Engineer: An arginine on a helix of our target, a bacterial acylphosphatase, faces the starting nanobody beside a stretch of strand rich in acidic residues.

The target sequence is: MITRFRLHIQGKVQGVFYRKSAQIHALSLNLKGWVRNLPDGSVEAEIEGDPEACQAMIQWCRQGPPMAQIRDVAVEEIPVCGDTQFIVRK

The starting nanobody is: EVQLQASGGGLVQAGGSLRLSCAASGRTFGILMIAWFRQAPGKEREFVTAIDWLGGSTSYTDSVKGRFTISRDNAKNTVYLEMNSLKPEDTAVYYCATATRWSDELVRSLDLKYYWGQGTQVTVSS

A model of the two together, with the target as the first chain:
Amino acid sequence: MITRFRLHIQGKVQGVFYRKSAQIHALSLNLKGWVRNLPDGSVEAEIEGDPEACQAMIQWCRQGPPMAQIRDVAVEEIPVCGDTQFIVRK
Amino acid sequence: EVQLQASGGGLVQAGGSLRLSCAASGRTFGILMIAWFRQAPGKEREFVTAIDWLGGSTSYTDSVKGRFTISRDNAKNTVYLEMNSLKPEDTAVYYCATATRWSDELVRSLDLKYYWGQGTQVTVSS
């Protein structure tokens, strides 16, 4: 069974290794999708895979790497897309 | 689709206690949160409390803090609302709800699309 979620991560989350750390963690959970910085200073991601792995990734995103300061993580379930990799965009 | 069933309502005297249950069935994988709302006669439905399914973080409206406790049993796909020190103004139909979009900042927002269960009546007499 496969699910997909869109995440919007706000706080001190750019310039703190967030995107690379997210990619490493998502790959360890066998998740597909992507992560990117947004112009407003937040981070956006889409994650796709096993429901329990997606839930674990969402919990990780609330903590982030050591230098991140997370204010909020908004989560939305979205239609499955069929990604085959987990990439850092831009 | 997820289906929610609220139960455990009843008639109780002021100062009394009740425990409500919200059982989830159907498409239960990926549940992110459960919230309780209530609607008194002639009033709009209002937020009472919510629990984050994964992290167990809780939120309460000010009028119930210290009296109501929300908890979860993920193995049973069930959320409980322990209501203590009940007051006549707590009289309402209580609804549980879930959303496919959620954050701590959004949980009270009118922008969330909630999926509702059937309500359960709580009546507190003086």

Analyst: That arginine is the target's R62, which forms a salt bridge with the binder's D52 in CDR2, numbering each chain sequentially. CDR3 pairs with the target strand running from R71 to E77, while CDR1 rests against M1, F5, P51 and V75. Every structure and outcome here comes from computational prediction, with nothing measured in a lab.

Engineer: What does T to R at position 100 of the binder do?

Analyst: The variant is expected to be a stronger binder and becomes the best design so far. Both residues make the same backbone hydrogen bond from CDR3 to the target's E77, so the contacts don't explain the gain. A positive charge may suit this acidic strand.

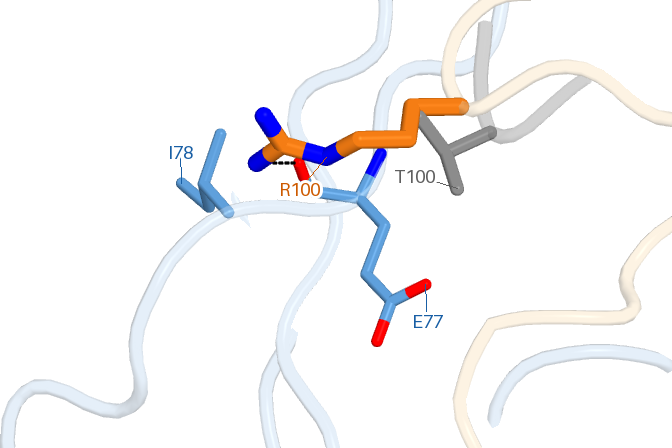
T to R at position 100 near E77 and I78, with the old side chain gray, the new one orange and target residues blue. Here and below, any dashes link polar atoms that lie close in one sampled model; the discussion ignores those that don't recur across predictions.

Engineer: And G to S at position 30 with L to S at position 54?

Analyst: The pair is computed to be favorable, and both carry forward. In CDR1, G30 has no stable contact, whereas S30 hydrogen-bonds to the target's E77. In CDR2, L54 lies against the target's Q55, and the smaller S54 touches I58 as well. Either mutation could be responsible.

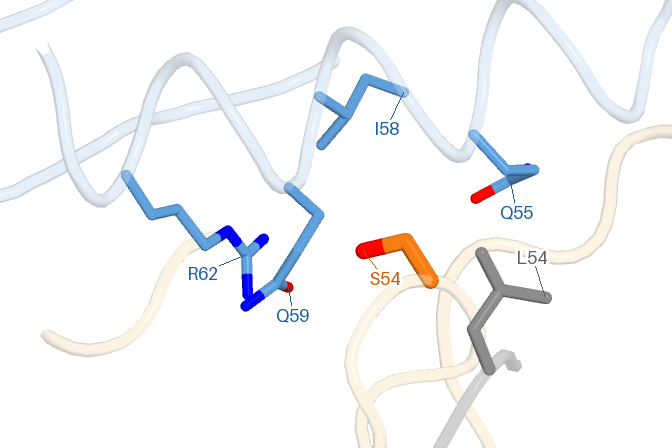
L to S at position 54 near Q55, I58, Q59 and R62, with the old binder overlaid on the new pose.

Engineer: How about L to M at position 32 with D to S at position 52?

Analyst: This is expected to be a weaker binder, so neither stays. M32 covers the target's hydrophobic F5 and V75 as leucine does, but neutral S52 gives up the salt bridge to R62. That loss is the likelier cause, though the methionine may contribute.

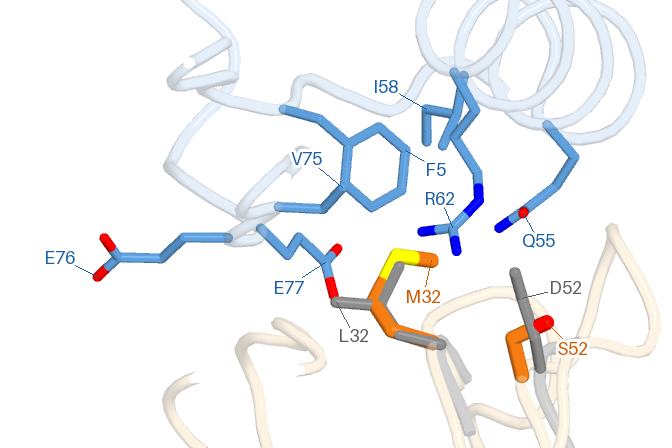
L to M at position 32 and D to S at position 52, with target residues including F5, R62 and V75.

Engineer: What about R to L at position 27 with S to V at position 103?

Analyst: Together they are computed to be highly unfavorable and are dropped. In the best design so far, R27 in CDR1 forms a salt bridge with the target's E77, while S103 in CDR3 hydrogen-bonds to D72 and touches A74. Hydrophobic side chains can make neither polar bond. The variant has no reliable placement on the target, and the blame can't be divided.

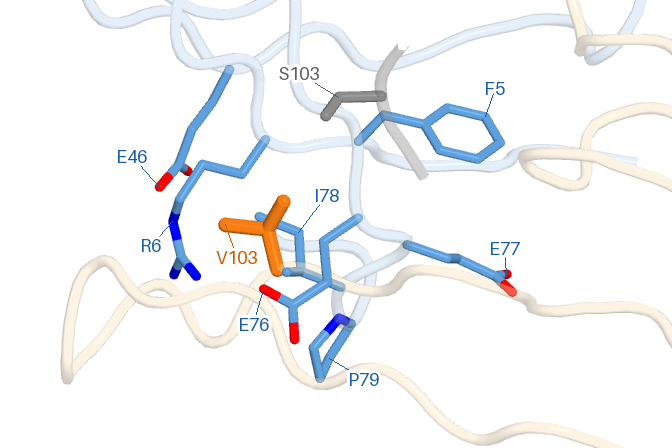
S to V at position 103, with the variant overlaid on the earlier pose and target residues including F5, E76 and E77.

Engineer: What happens with E to D at position 105?

Analyst: The variant is expected to be a weaker binder, so glutamate stays. Both acids, in CDR3, form a salt bridge with the target's R71 and a backbone hydrogen bond to D72, whose negative charge sits close by. The unchanged contacts offer no explanation, though a shorter side chain may reach R71 less comfortably.

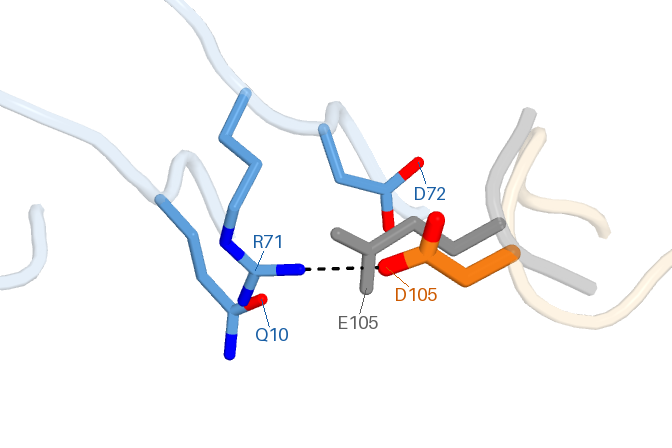
E to D at position 105, beside Q10, R71 and D72.

Engineer: And R to S at position 101 with S to A at position 103?

Analyst: That combination is expected to be a much weaker binder and is discarded. It removes the arginine lying against the target's E76 and the hydroxyl available to D72, and no dependable pose emerges. Both variants replacing S103 fare badly, suggesting its hydroxyl matters, but each carries another mutation.

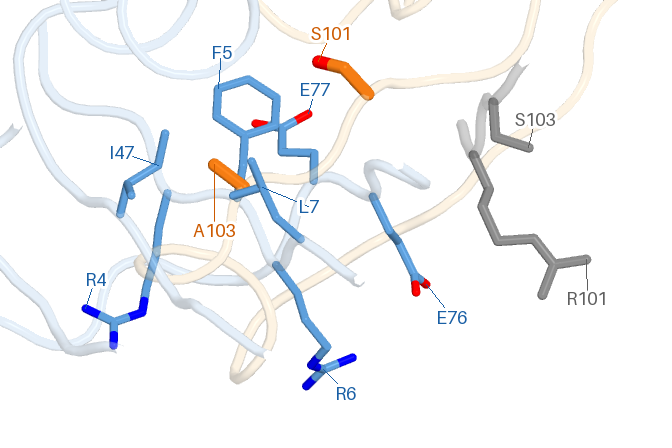
R to S at position 101 and S to A at position 103, overlaid on the earlier pose, with target residues including E76 and E77.

Engineer: What does D to E at position 52 do?

Analyst: It is computed to be about neutral, and aspartate stays. The longer E52 keeps the salt bridge and also leans on the target's R62, while the binder's E105 loses its backbone hydrogen bond to D72. Charge seems to matter more than length at 52.

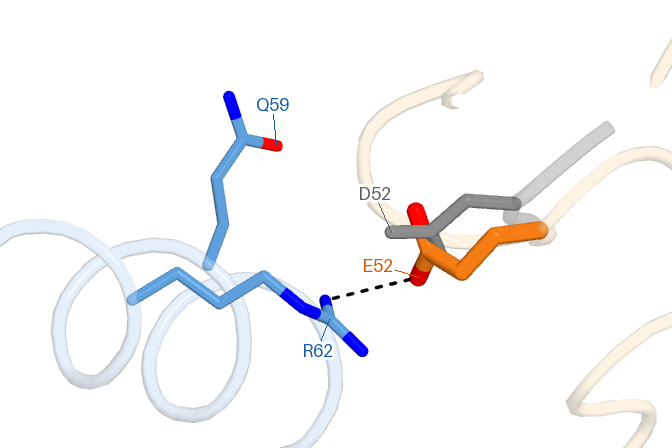
D to E at position 52, beside Q59 and R62.

Engineer: How about W to F at position 102?

Analyst: Predicted binding is essentially unchanged, so tryptophan remains. Both residues pair their backbone with the target's V75, and the smaller ring appears sufficient in this part of CDR3.

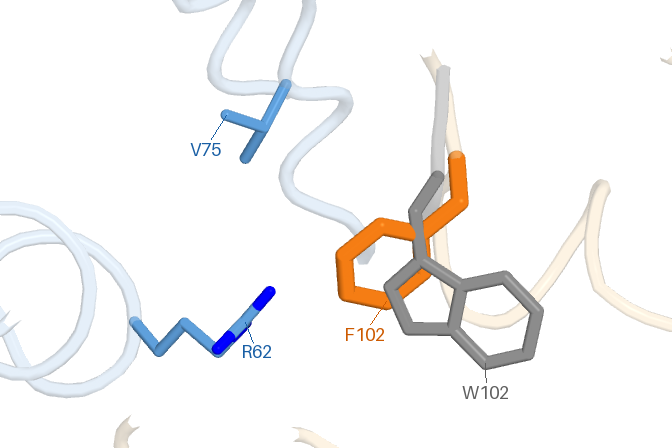
W to F at position 102, with R62 and V75.

Engineer: And W to I at position 102?

Analyst: This mutation is computed to be strongly unfavorable and is dropped. The variant has no trustworthy pose, although isoleucine has the same backbone atoms to offer the target's V75. Since phenylalanine is tolerated, I infer that an aromatic ring helps support the loop.

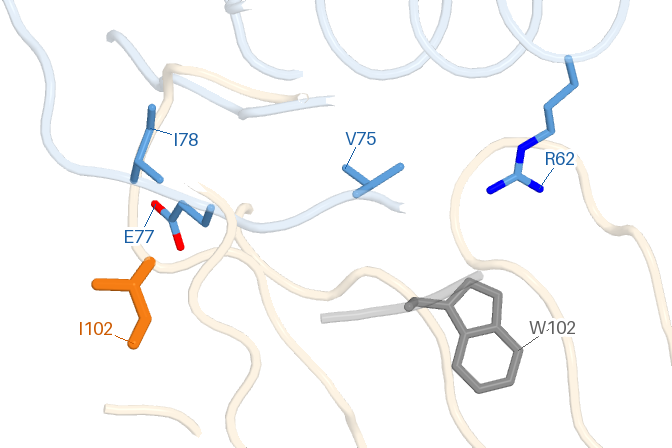
W to I at position 102, overlaid on the earlier pose, with R62, V75, E77 and I78.

Engineer: What about I to H at position 31?

Analyst: The result is expected to be a weaker binder, so isoleucine stays. I31 makes a backbone hydrogen bond to the target's Q55, while H31 loses it and only grazes M1. The polar ring may shift how CDR1 sits.

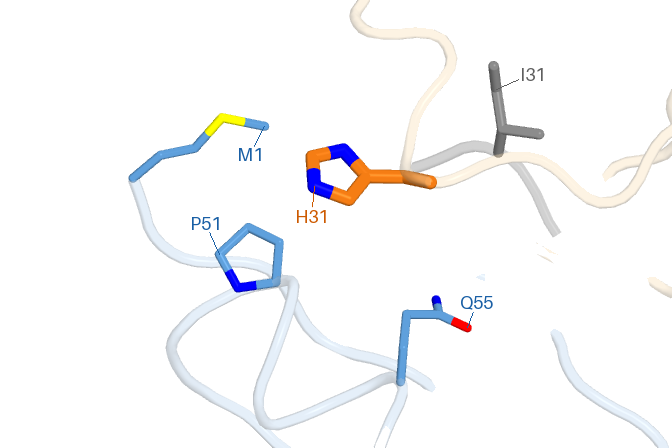
I to H at position 31, near M1, P51 and Q55.

Engineer: What comes of F to N at position 29?

Analyst: It is computed to be favorable and joins the best design so far. In CDR1, F29 touches the target's M1, T3 and P51, and N29 keeps M1 and P51. Elsewhere, the binder's S30 now reaches F5, while S54 meets Q59 and hydrogen-bonds to R62. Shedding the bulky ring may let both loops settle closer.

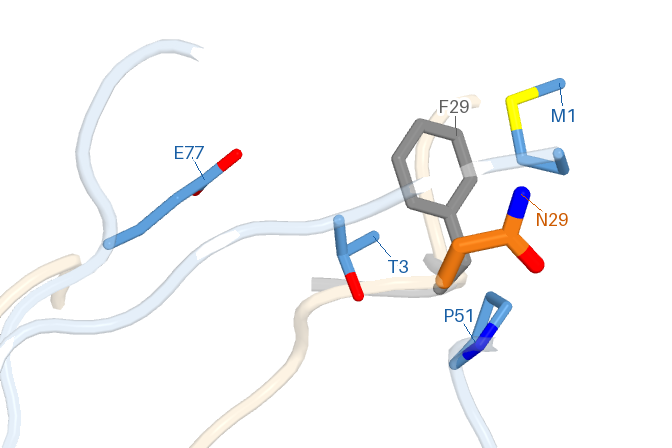
F to N at position 29, with M1, T3, P51 and E77.

Engineer: And S to R at position 30?

Analyst: This variant is expected to be a weaker binder, and serine stays. R30 gains a salt bridge to the target's E77 and touches M1, but gives up serine's hydrogen bond and its contact with F5. The binder's R27 also loses its own bridge to E77, so the arginines appear to compete for one partner.

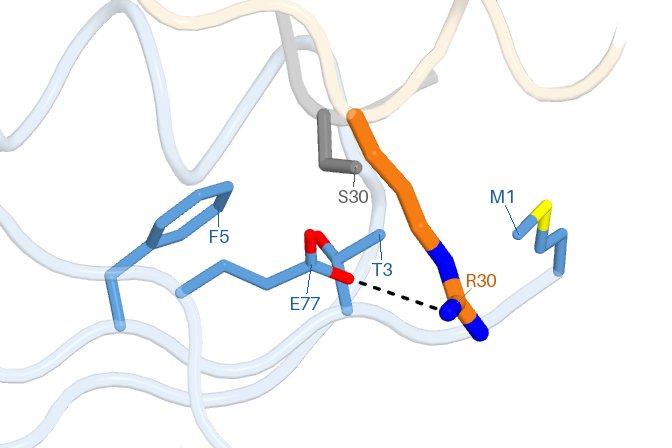
S to R at position 30, among M1, T3, F5 and E77.

Engineer: How about S to A at position 30 with L to K at position 106?

Analyst: These mutations are computed to be unfavorable together, and neither is kept. A30 still touches the target's E77, but loses the hydrogen bond and the F5 contact. In CDR3, L106 only brushes A74, K106 has no lasting contact, and S103 loses its hydrogen bond to D72. Either mutation could account for the decline.

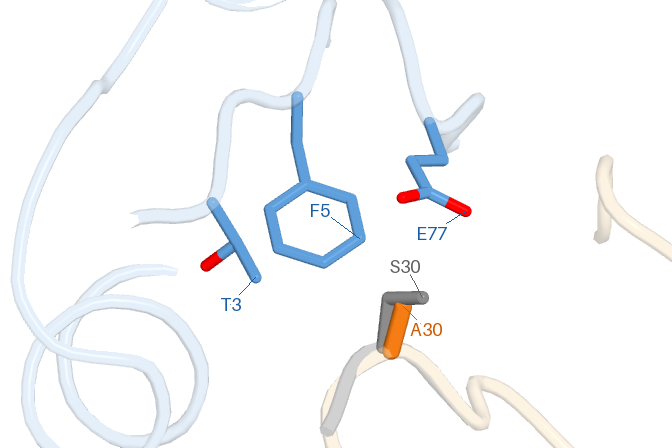
S to A at position 30, beside T3, F5 and E77.

Engineer: What does D to W at position 104 do?

Analyst: It is expected to give a much stronger binder, which becomes the best design so far. D104 makes a backbone hydrogen bond from CDR3 to the target's D72, but also puts two negative charges close together. W104 hardly touches D72, so relief of repulsion is a likelier reason than new packing. Meanwhile, the binder's S54 trades its R62 hydrogen bond and Q55 packing for a hydrogen bond to Q55.

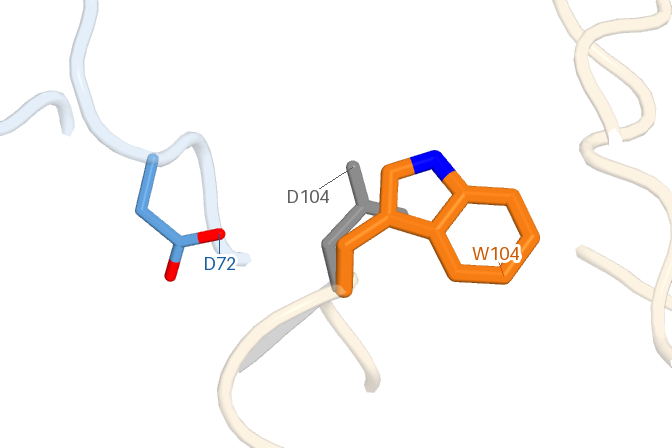
D to W at position 104, next to D72.

Engineer: And S to L at position 54?

Analyst: Restoring leucine is computed to be very unfavorable, so serine stays. S54 hydrogen-bonds to the target's Q55 and nestles against I58 and Q59, whereas L54 only rests on Q55. The binder's S30 also loses its packing with F5 and E77, and I31 its backbone bond to Q55. Leucine's bulk probably holds the binder away from the helix.

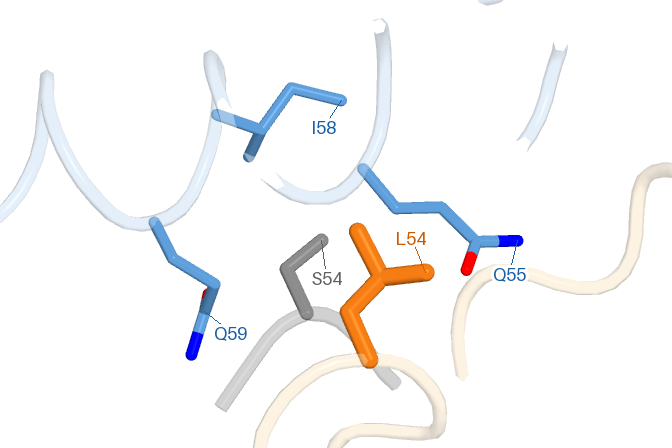
S to L at position 54, with Q55, I58 and Q59.

Engineer: What about S to L at position 54 with E to A at position 105?

Analyst: A far weaker binder is expected, and both are dropped. L54 again touches only the target's Q55, and S30 loses the same packing. A105 keeps the backbone bond to D72 but has no charge for R71. Leucine alone produces a large decline, so alanine's effect is unclear.

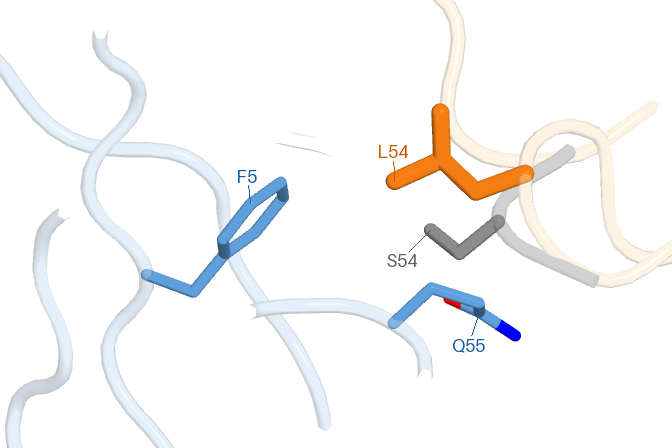
S to L at position 54, with F5 and Q55, and the old binder overlaid on the new pose.

Engineer: Which design is best overall?

Analyst: The one carrying N29, S30, S54, R100 and W104. It is expected to be a much stronger binder than the start, and its predicted interface is confident.

Its sequence is: EVQLQASGGGLVQAGGSLRLSCAASGRTNSILMIAWFRQAPGKEREFVTAIDWSGGSTSYTDSVKGRFTISRDNAKNTVYLEMNSLKPEDTAVYYCATARRWSWELVRSLDLKYYWGQGTQVTVSS

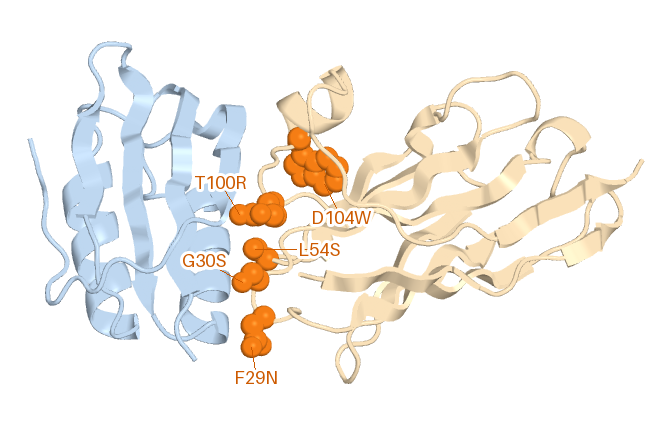
The final complex, with the target pale blue, the binder pale orange and side chains differing from the start as orange spheres.

Engineer: So what does this target want from a binder?

Analyst: The predictions favor a CDR3 that pairs its backbone with the target's V75 and E77, with an aromatic residue at binder position 102. They favor matched charges too: either acid at 52 for R62, glutamate at 105 for R71, and arginine at 100 near the acidic strand. The binder's R27, R101 and S103, meeting E77, E76 and D72, look worth keeping, though none is changed alone.

Small polar residues suit binder positions 29, 30 and 54, with I31 bonding to the target's Q55 and L32 covering F5 and V75. At 104, tryptophan is favored over an acid beside D72. The predictions argue against leucine at 54, isoleucine at 102, histidine at 31, a shortened acid at 105, and an arginine at 30 competing for E77.